# Tuning a nanobody against hemerythrin

Target, a hemerythrin from Pseudomonadota: MAFFNWTNDLASSNPQIDSDHKHLIDLLNQLHDAMSSGKGNAVLGNILDELIKYTATHFKREETLMQQIGYVDYVSHKAEHDKFVGEALALQNRFKTGAAMLTVSVFNFLSNWLRDHIKSRDVKLGQALLAKK

Starting binder, a 118-residue nanobody: QVQLQESGGGLVQPGGSLRLSCAASGSDLADDDMGWYRQVPGKERELVATIINNNRSMFADSARGRFTISRGNAKNTVYLQMNNLKPEDTAVYYCWSDEFYSGIEETWGQGTQVTVSS

The two are predicted to dock like this:
């Protein structure tokens, strides 16, 4: 059983957005499993790198969709994306330089942020995209 | 500044039990995330168990089912109850804490030796 499970309250009514979120959840579960099985920092760092890259790509997809429909919350939604990417890149750099260890705090930050952002922002975006069809 | 003090390590026979304690002192950050990592010489530190603010826990596969983690009543102490100990559990056990929302400010204890041998 996966540590972070897809639940119906995460569904956005947009297949691409939901597919992206399921992949991000899979990467989080890979990070969890690597931590639980005692993998070293190089393995954990590689999973973190893939997660950050995919998140940035996913955010650009959402931002493009928001611009296409003239989304009312574009500025505030994009601001959350930009803040998260900045924080994630700062964490990544500290781990790559040996300034910090990859601990459960990083996993908790990423997983809690993702769940909260999906529920509070991306579900609303999906509803707005559906209404504009 | 948070400081962490471990106790409860020692020598135990296989199948035995130990209870590790960690007391946090200093700033109020000690009751966010706390837990235990361990290190065998020549290896990186690895997760053993953590407890987050709402009593959720994450465990290493090797500890699941044998170890439990809990906070003390004052929430500045975390305990690791280790049951059915095995020789591969021999390591230095480090208490760890972190407040993620203030930036990652990890604090580590000095470590306590656990030795499991017949």
């Amino acid at each position: 059983m996966a540590f972070f499970n897809w639940t119906n309250d995460l569904a956005s009514s947009n297949p691409q957005i939901d597919s992206d979120h399921k992949h991000l959840i899979d990467l989080l579960n890979q990070l969890h499993d690597a931590m639980s099985s005692g993998k070293g920092n190089a393995v954990l760092g590689n999973i973190l790198d893939e997660l950050i890259k995919y998140t940035a790509t996913h955010f650009k997809r959402e931002e493009t969709l928001m611009q296409q429909i003239g989304y009312v919350d574009y500025v505030s939604h994009k601001a959350e994306h930009d803040k998260f990417v900045g924080e994630a890149l700062a964490l990544q750099n500290r781990f790559k330089t040996g300034a910090a260890m990859l601990t459960v705090s990083v996993f908790n930050f990423l997983s809690n942020w993702l769940r909260d952002h999906i529920k509070s922002r991306d579900v609303k975006l999906g509803q707005a995209l559906l209404a504009k069809k | 500044q948070v400081q962490l003090q471990e106790s409860g390590g020692g020598l135990v026979q296989p199948g035995g039990s130990l209870r590790l304690s960690c007391a946090a002192s200093g700033s109020d950050l000690a009751d966010d995330d706390m837990g235990w990592y361990r290190q065998v010489p020549g290896k990186e530190r690895e997760l053993v168990a953590t407890i987050i603010n709402n009593n959720r826990s994450m465990f290493a596969d090797s500890a699941r089912g044998r170890f439990t983690i809990s906070r003390g009543n004052a929430k500045n102490t975390v305990y690791l109850q280790m049951n059915n100990l095995k020789p591969e559990d021999t390591a230095v056990y480090y208490c760890w804490s972190d407040e993620f929302y203030s930036g990652i400010e990890e604090t580590w204890g000095q470590g306590t030796q656990v030795t499991v041998s017949s």

The starting binder sits on a largely helical face of the target, centred on target Met101, Thr103, Val104 and Ser105. Binder framework residues Tyr37, Arg45, Leu47 and Trp108 cover much of this patch, with CDR2 reaching toward target Phe3 and Ser36, and CDR3 toward target Leu91.

All structures and binding effects here are computed, not measured, and may be mistaken. Numbering is sequential along each chain, with no antibody scheme. Mutations are always in the binder, and each design is compared with the baseline, the best design so far.

## 1. Met58 and Asp98

This design has valine in place of Met58 and glutamine in place of Asp98. Met58 lies against target Phe3, His32, Val104 and Phe107, and Asp98 against target Ser105.

With these mutations, the binder is predicted to bind far less tightly, so the baseline stands. No reliable pose emerges. Valine may be too short for methionine's mostly hydrophobic niche, though losing the aspartate could matter as much.

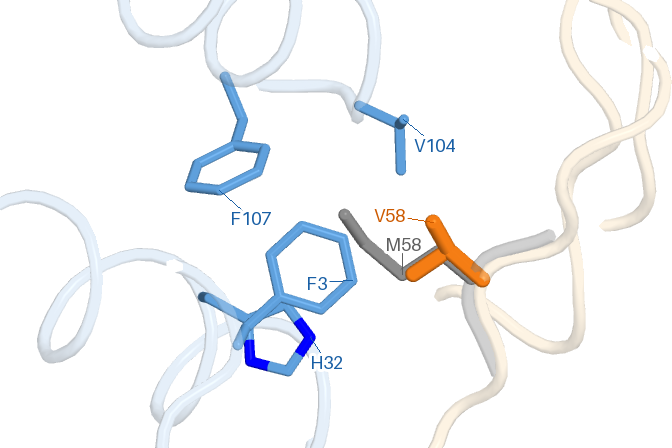
Valine in place of Met58, laid onto the earlier pose near target Phe3, His32, Val104 and Phe107, with the old side chain gray, the new orange and the target blue. The close-ups each come from a single predicted structure, whose polar contacts are dashed; some don't hold up in repeat predictions, and the text doesn't count them.

## 2. Asp33 and Glu106

Here glutamate goes in place of Asp33, which grazes target Asn108, and lysine in place of Glu106, which hydrogen-bonds to target Thr103.

The variant's predicted engagement likely remains steady, and the baseline is kept. The pose changes, however. Glu33 hydrogen-bonds to target Tyr74 and forms a salt bridge with target Lys78, while Lys106 pairs with target Asp82. Each also sits near a like charge (target Glu63 and Lys78, respectively), which may offset the gains.

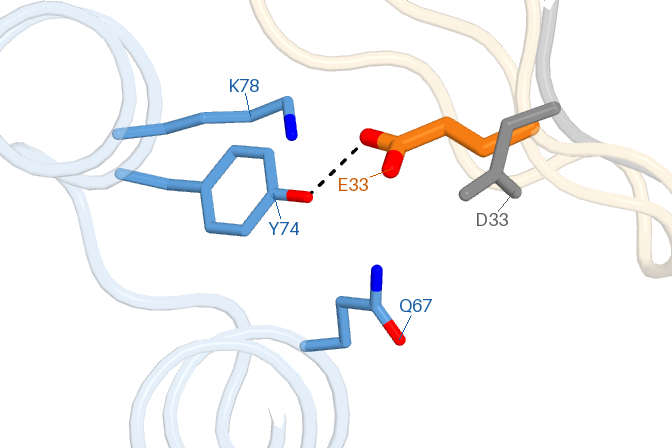
Glutamate in place of Asp33 near target Gln67, Tyr74 and Lys78, with the old binder laid onto the new pose.

## 3. Asp33 and Phe100

The mutations are methionine in place of Asp33 and tyrosine in place of Phe100. The old residues only brush target Asn108 and Phe109, respectively.

The prediction marks this variant as strongly affinity-lowering, and it is dropped. It has no dependable pose, and such light original contacts do little to explain the loss.

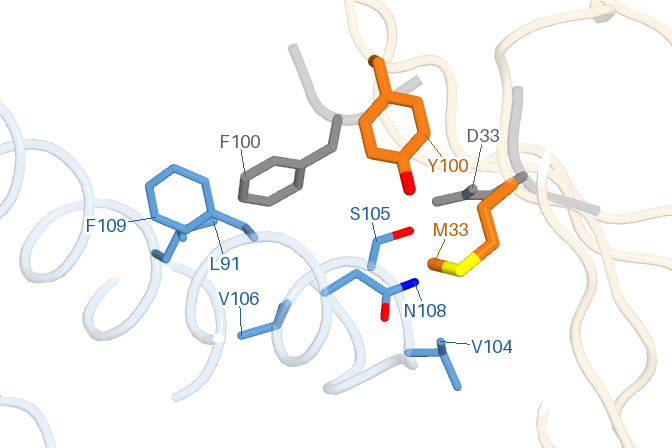
Tyrosine in place of Phe100 and methionine in place of Asp33, laid onto the earlier pose near target Val104, Asn108 and Phe109.

## 4. Ser102 and Gly103

This design puts histidine in place of Ser102 and proline in place of Gly103. Neither CDR3 residue has a lasting target contact.

With this pair, the modelled binder appears to bind more tightly, and it becomes the baseline. The new residues make no lasting contact either. Trading flexible glycine for proline may help pre-shape the loop, but the histidine's share is unknown.

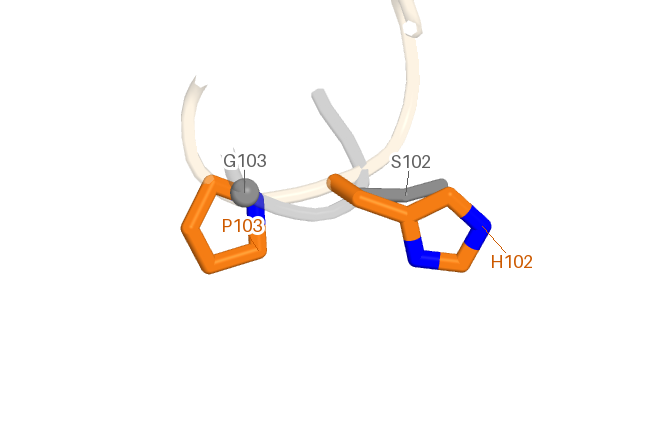
Histidine in place of Ser102 and proline in place of Gly103, with no target residue close enough to draw.

## 5. Asp98 and Glu105

Next come glycine in place of Asp98, which rests on target Ser105, and aspartate in place of Glu105, which has no regular partner.

Predicted engagement likely fades sharply, and the baseline holds. No trustworthy pose is found. Asp98 is also replaced in design 1, so suspicion falls there, although neither design isolates it.

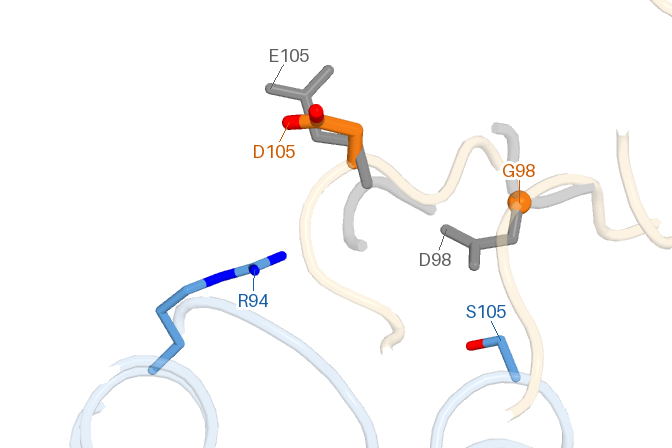
Glycine in place of Asp98 and aspartate in place of Glu105, laid onto the earlier pose near target Arg94 and Ser105.

## 6. Thr50 and Phe59

In CDR2, leucine goes in place of Thr50 and tyrosine in place of Phe59. Thr50 contacts target Val104, and the Phe59 backbone hydrogen-bonds to target Ser36.

This variant is predicted to be strongly affinity-lowering and is set aside. Its placement on the target is uncertain. Leucine may crowd target Val104, or tyrosine's hydroxyl may disturb the binder around position 59.

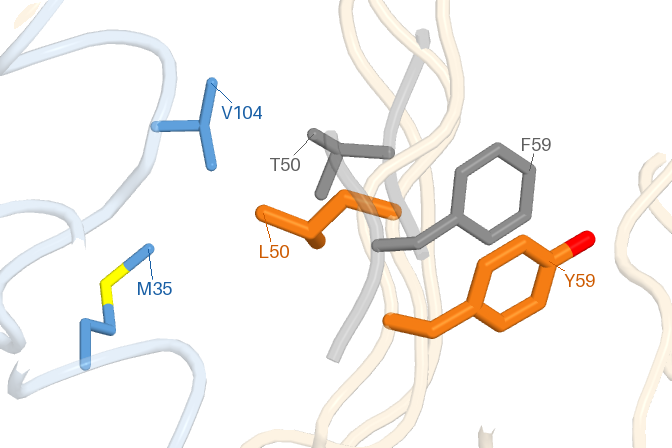
Leucine in place of Thr50 and tyrosine in place of Phe59, with target Met35 and Val104.

## 7. Arg56 and Phe59

This design pairs lysine in place of Arg56 with tyrosine in place of Phe59. Arg56 leans on target Phe3 and hydrogen-bonds to its backbone, while Phe59 has its backbone bond to target Ser36.

With these mutations, the binder is expected to bind much less tightly, leaving the baseline unchanged. Again no pose is convincing. The tyrosine shared with design 6 is a suspect, but lysine also lacks arginine's flat, multi-donor head group.

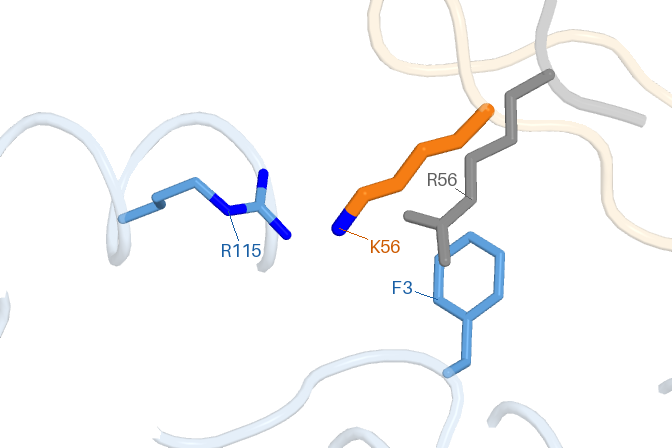
Lysine in place of Arg56, with target Phe3 and Arg115.

## 8. Phe100 and Ile104

The mutations are proline in place of Phe100 and phenylalanine in place of Ile104. Phe100 has no persistent contact in this baseline. Ile104 touches target Leu91, Ser105, Val106 and Phe109, and its backbone hydrogen-bonds to target Arg94.

The variant's computed engagement likely intensifies, making it the new baseline. Pro100 forms a backbone hydrogen bond with target Phe109, and Phe104 lies against target Leu91 and Arg94. Binder Pro103 now meets target Phe109, Tyr101 meets target Asn112, and Asp33 hydrogen-bonds to target Ser105.

Binder Met58 loses target Phe107, and Glu106 loses its bond to target Thr103. Better seating of CDR3 as a whole probably outweighs these losses.

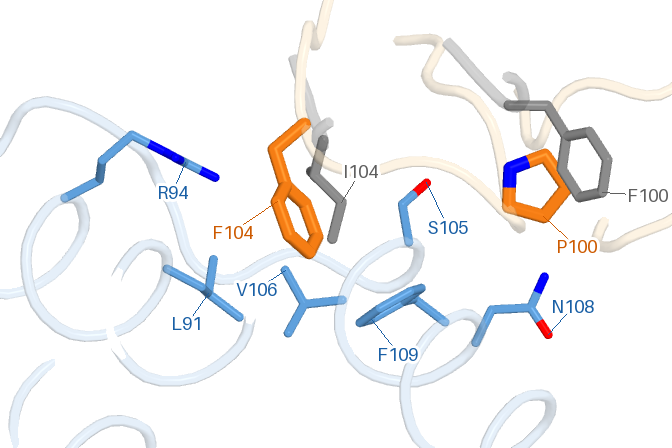
Phenylalanine in place of Ile104 and proline in place of Phe100, with target Leu91, Arg94, Val106 and Phe109.

## 9. Met34 and Glu105

Here alanine goes in place of Met34 and aspartate in place of Glu105. Neither old residue consistently touches the target.

The prediction rates this variant as affinity-enhancing, and it takes over as the baseline. Neither new residue settles against the target, but binder Pro103 gains packing on target Leu91 and Val106, and Asp33 on target Ser105. The effect is presumably indirect, through loop shape. Since Asp105 is tolerated here, Gly98 looks the likelier problem in design 5.

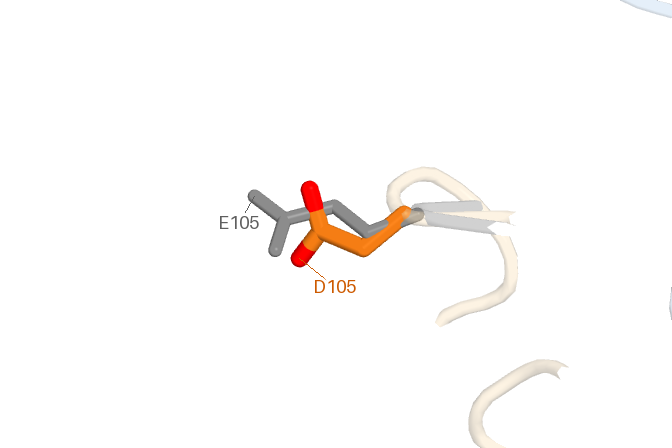
Aspartate in place of Glu105, with no target residue near enough to show.

## 10. Tyr101 and Phe104

This design has isoleucine in place of Tyr101 and aspartate in place of Phe104. Tyr101 rests on target Asn112. Phe104 now spans target Glu87, Ala90, Leu91 and Arg94, with a backbone bond to the arginine.

With these mutations, the modelled binder appears to bind less tightly, so neither is kept. Ile101 only skims target Phe109, and Asp104 retains target Arg94 alone. Binder Glu106 also leaves target Ala100. A small charged group is probably a poor substitute for a ring over alanine and leucine.

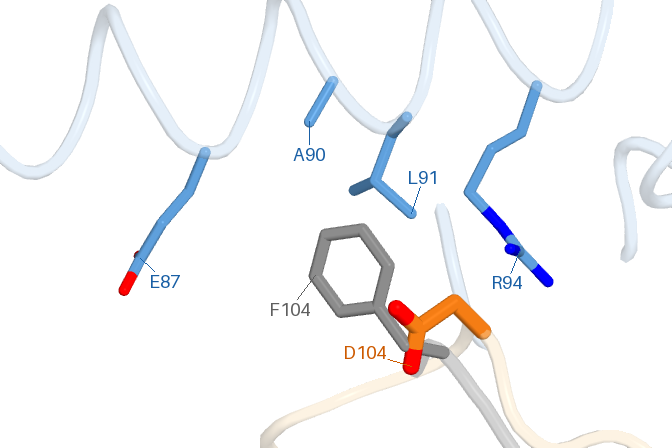
Aspartate in place of Phe104, with target Glu87, Ala90, Leu91 and Arg94.

## 11. Asp33 and Asp98

Now phenylalanine goes in place of Asp33 and serine in place of Asp98. Asp33 hydrogen-bonds to target Ser105 and Asn108, and Asp98 also sits against that serine.

Predicted engagement likely fades steeply, and the baseline stays. Phe33 touches target Asn108 without hydrogen bonding, and Ser98 scarcely reaches target Ser105. Binder Asn53, Tyr101 and Leu47 lose contacts too, although Glu106 regains its bond to target Thr103. This polar patch seems to need the hydrogen-bond acceptors that a phenyl ring lacks.

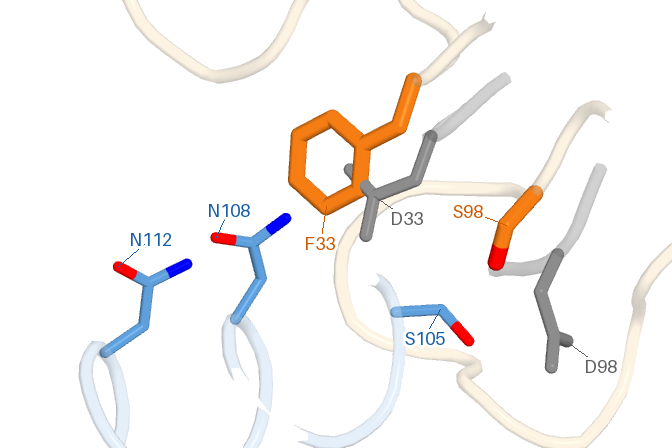
Phenylalanine in place of Asp33 and serine in place of Asp98, with target Ser105, Asn108 and Asn112.

## 12. Asn53 and His102

The mutations are leucine in place of Asn53, which hydrogen-bonds to target Asn108, and lysine in place of His102, which lightly touches target Glu87 and Phe109.

This variant is computed to be affinity-lowering and is not carried forward. Neither new residue holds a contact, and binder Arg56 ends up near the like-charged target Arg115. Binder Asp33, Phe104 and Glu106 each lose some packing. Leucine cannot replace the amide's hydrogen bond, which plausibly contributes.

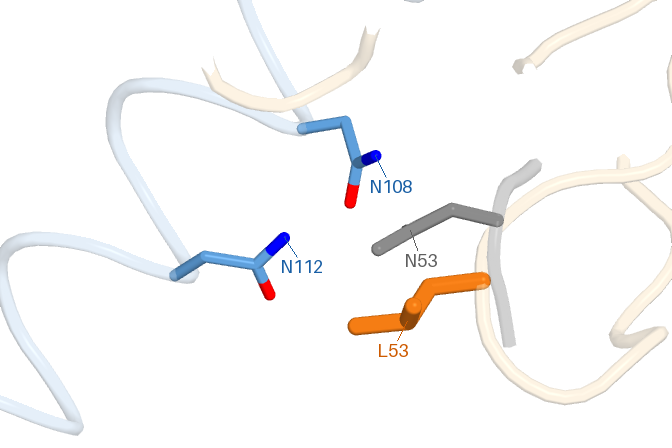
Leucine in place of Asn53, with target Asn108 and Asn112.

## 13. Pro103 and Phe104

This design puts tyrosine in place of Pro103 and tryptophan in place of Phe104. Pro103 nestles among target Leu91, Ser105, Val106 and Phe109, while Phe104 covers target Glu87, Ala90, Leu91 and Arg94.

With this pair, the binder is predicted to bind less tightly, and the baseline remains. Tyr103 finds no stable contact. Trp104 keeps the backbone bond to target Arg94 but packs on target Leu91, Val106 and Phe109, much of proline's former spot. The bulkier pair apparently fills one patch where the baseline fills both.

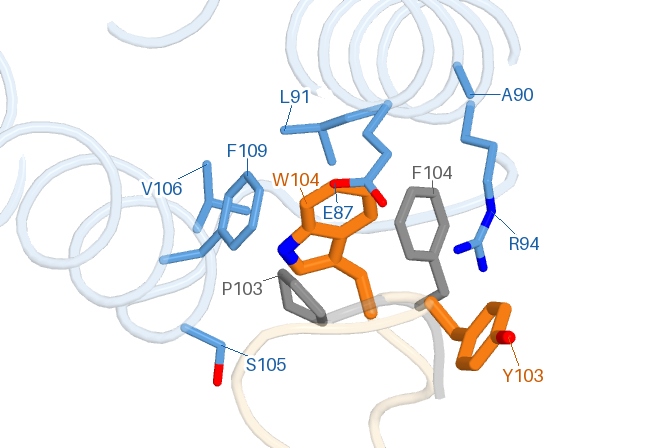
Tryptophan in place of Phe104 and tyrosine in place of Pro103, with target Leu91, Arg94, Val106 and Phe109.

## 14. Tyr101 and Pro103

Here phenylalanine goes in place of Tyr101, the partner of target Asn112, and leucine in place of Pro103, which contacts target Leu91, Ser105, Val106 and Phe109.

The variant's modelled engagement likely fades, so it is passed over. Phe101 merely grazes target Phe109, which is also Leu103's only partner. Binder Phe104 loses target Ala90 and its bond to target Arg94, and Trp96 loses target Val104. Proline's compact shape and tyrosine's hydroxyl may both help position the loop.

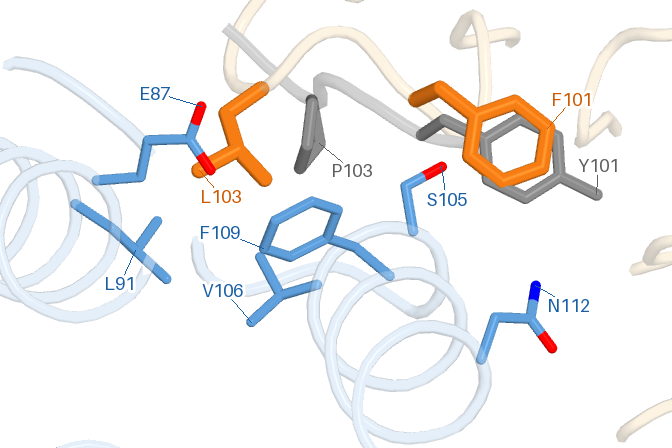
Leucine in place of Pro103 and phenylalanine in place of Tyr101, with target Leu91, Val106, Phe109 and Asn112.

## 15. Tyr101 and Glu106

The mutations are leucine in place of Tyr101 and valine in place of Glu106. Tyr101 contacts target Asn112, while Glu106 lies on target Ala100 and hydrogen-bonds to the backbone of target Met101.

The prediction classes this variant as affinity-lowering, and the baseline is retained. Leu101 has no lasting partner, and Val106 just brushes target Thr103 and Ser105. Binder Phe104 and Tyr37 gain packing, but Asp33 loses target Ser105 and Glu44 loses target Gly40. The added hydrophobic contact seemingly cannot repay the lost polar bonds.

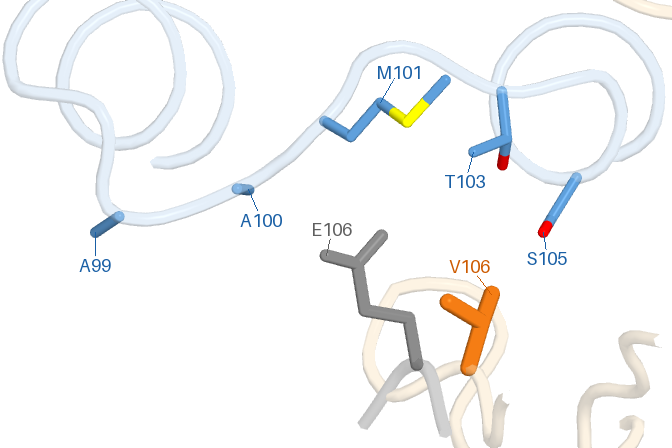
Valine in place of Glu106, with target Ala100, Met101, Thr103 and Ser105.

## What this target wants

The best design is design 9: QVQLQESGGGLVQPGGSLRLSCAASGSDLADDDAGWYRQVPGKERELVATIINNNRSMFADSARGRFTISRGNAKNTVYLQMNNLKPEDTAVYYCWSDEPYHPFDETWGQGTQVTVSS

It carries Ala34, Pro100, His102, Pro103, Phe104 and Asp105. Its modelled interface is confident, and its predicted binding is far better than the starting binder's.

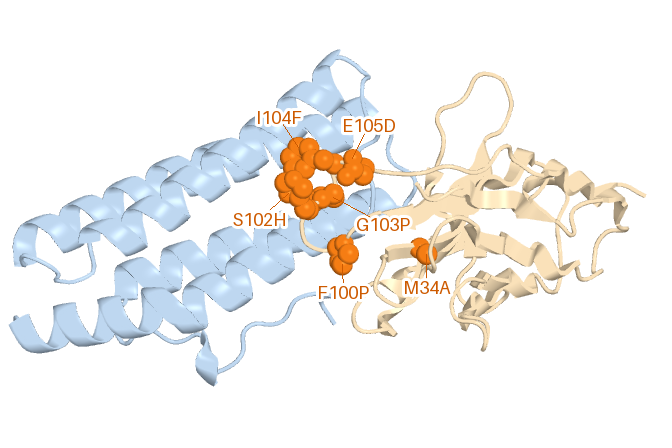
The final complex, with the target pale blue, the binder pale orange and side chains that differ from the start as orange spheres.

The predictions favor keeping the original core. Binder Tyr37, Arg45, Leu47, Thr50, Trp96 and Trp108 surround target Met101, Thr103 and Val104, though only Thr50 among them is tested. In CDR2, long side chains at Arg56 and Met58 reach target Phe3, and the backbones of binder Phe59 and Asp61 bond to target Ser36.

In CDR3, they favor a compact proline at 103 against target Leu91, Val106 and Phe109, and phenylalanine at 104 across target Ala90, Leu91 and Arg94. Polar groups suit the rest: binder Asp33, Asn53 and Asp98 at target Ser105 and Asn108, Tyr101 at target Asn112, and Glu106 at the target Met101 backbone.

The changes to avoid are hydrophobic substitutes for those polar residues, any tested replacement of Asp98, tyrosine at 59, and extra bulk at 103 and 104. Because every mutation comes paired with another, these preferences are inferences from combinations.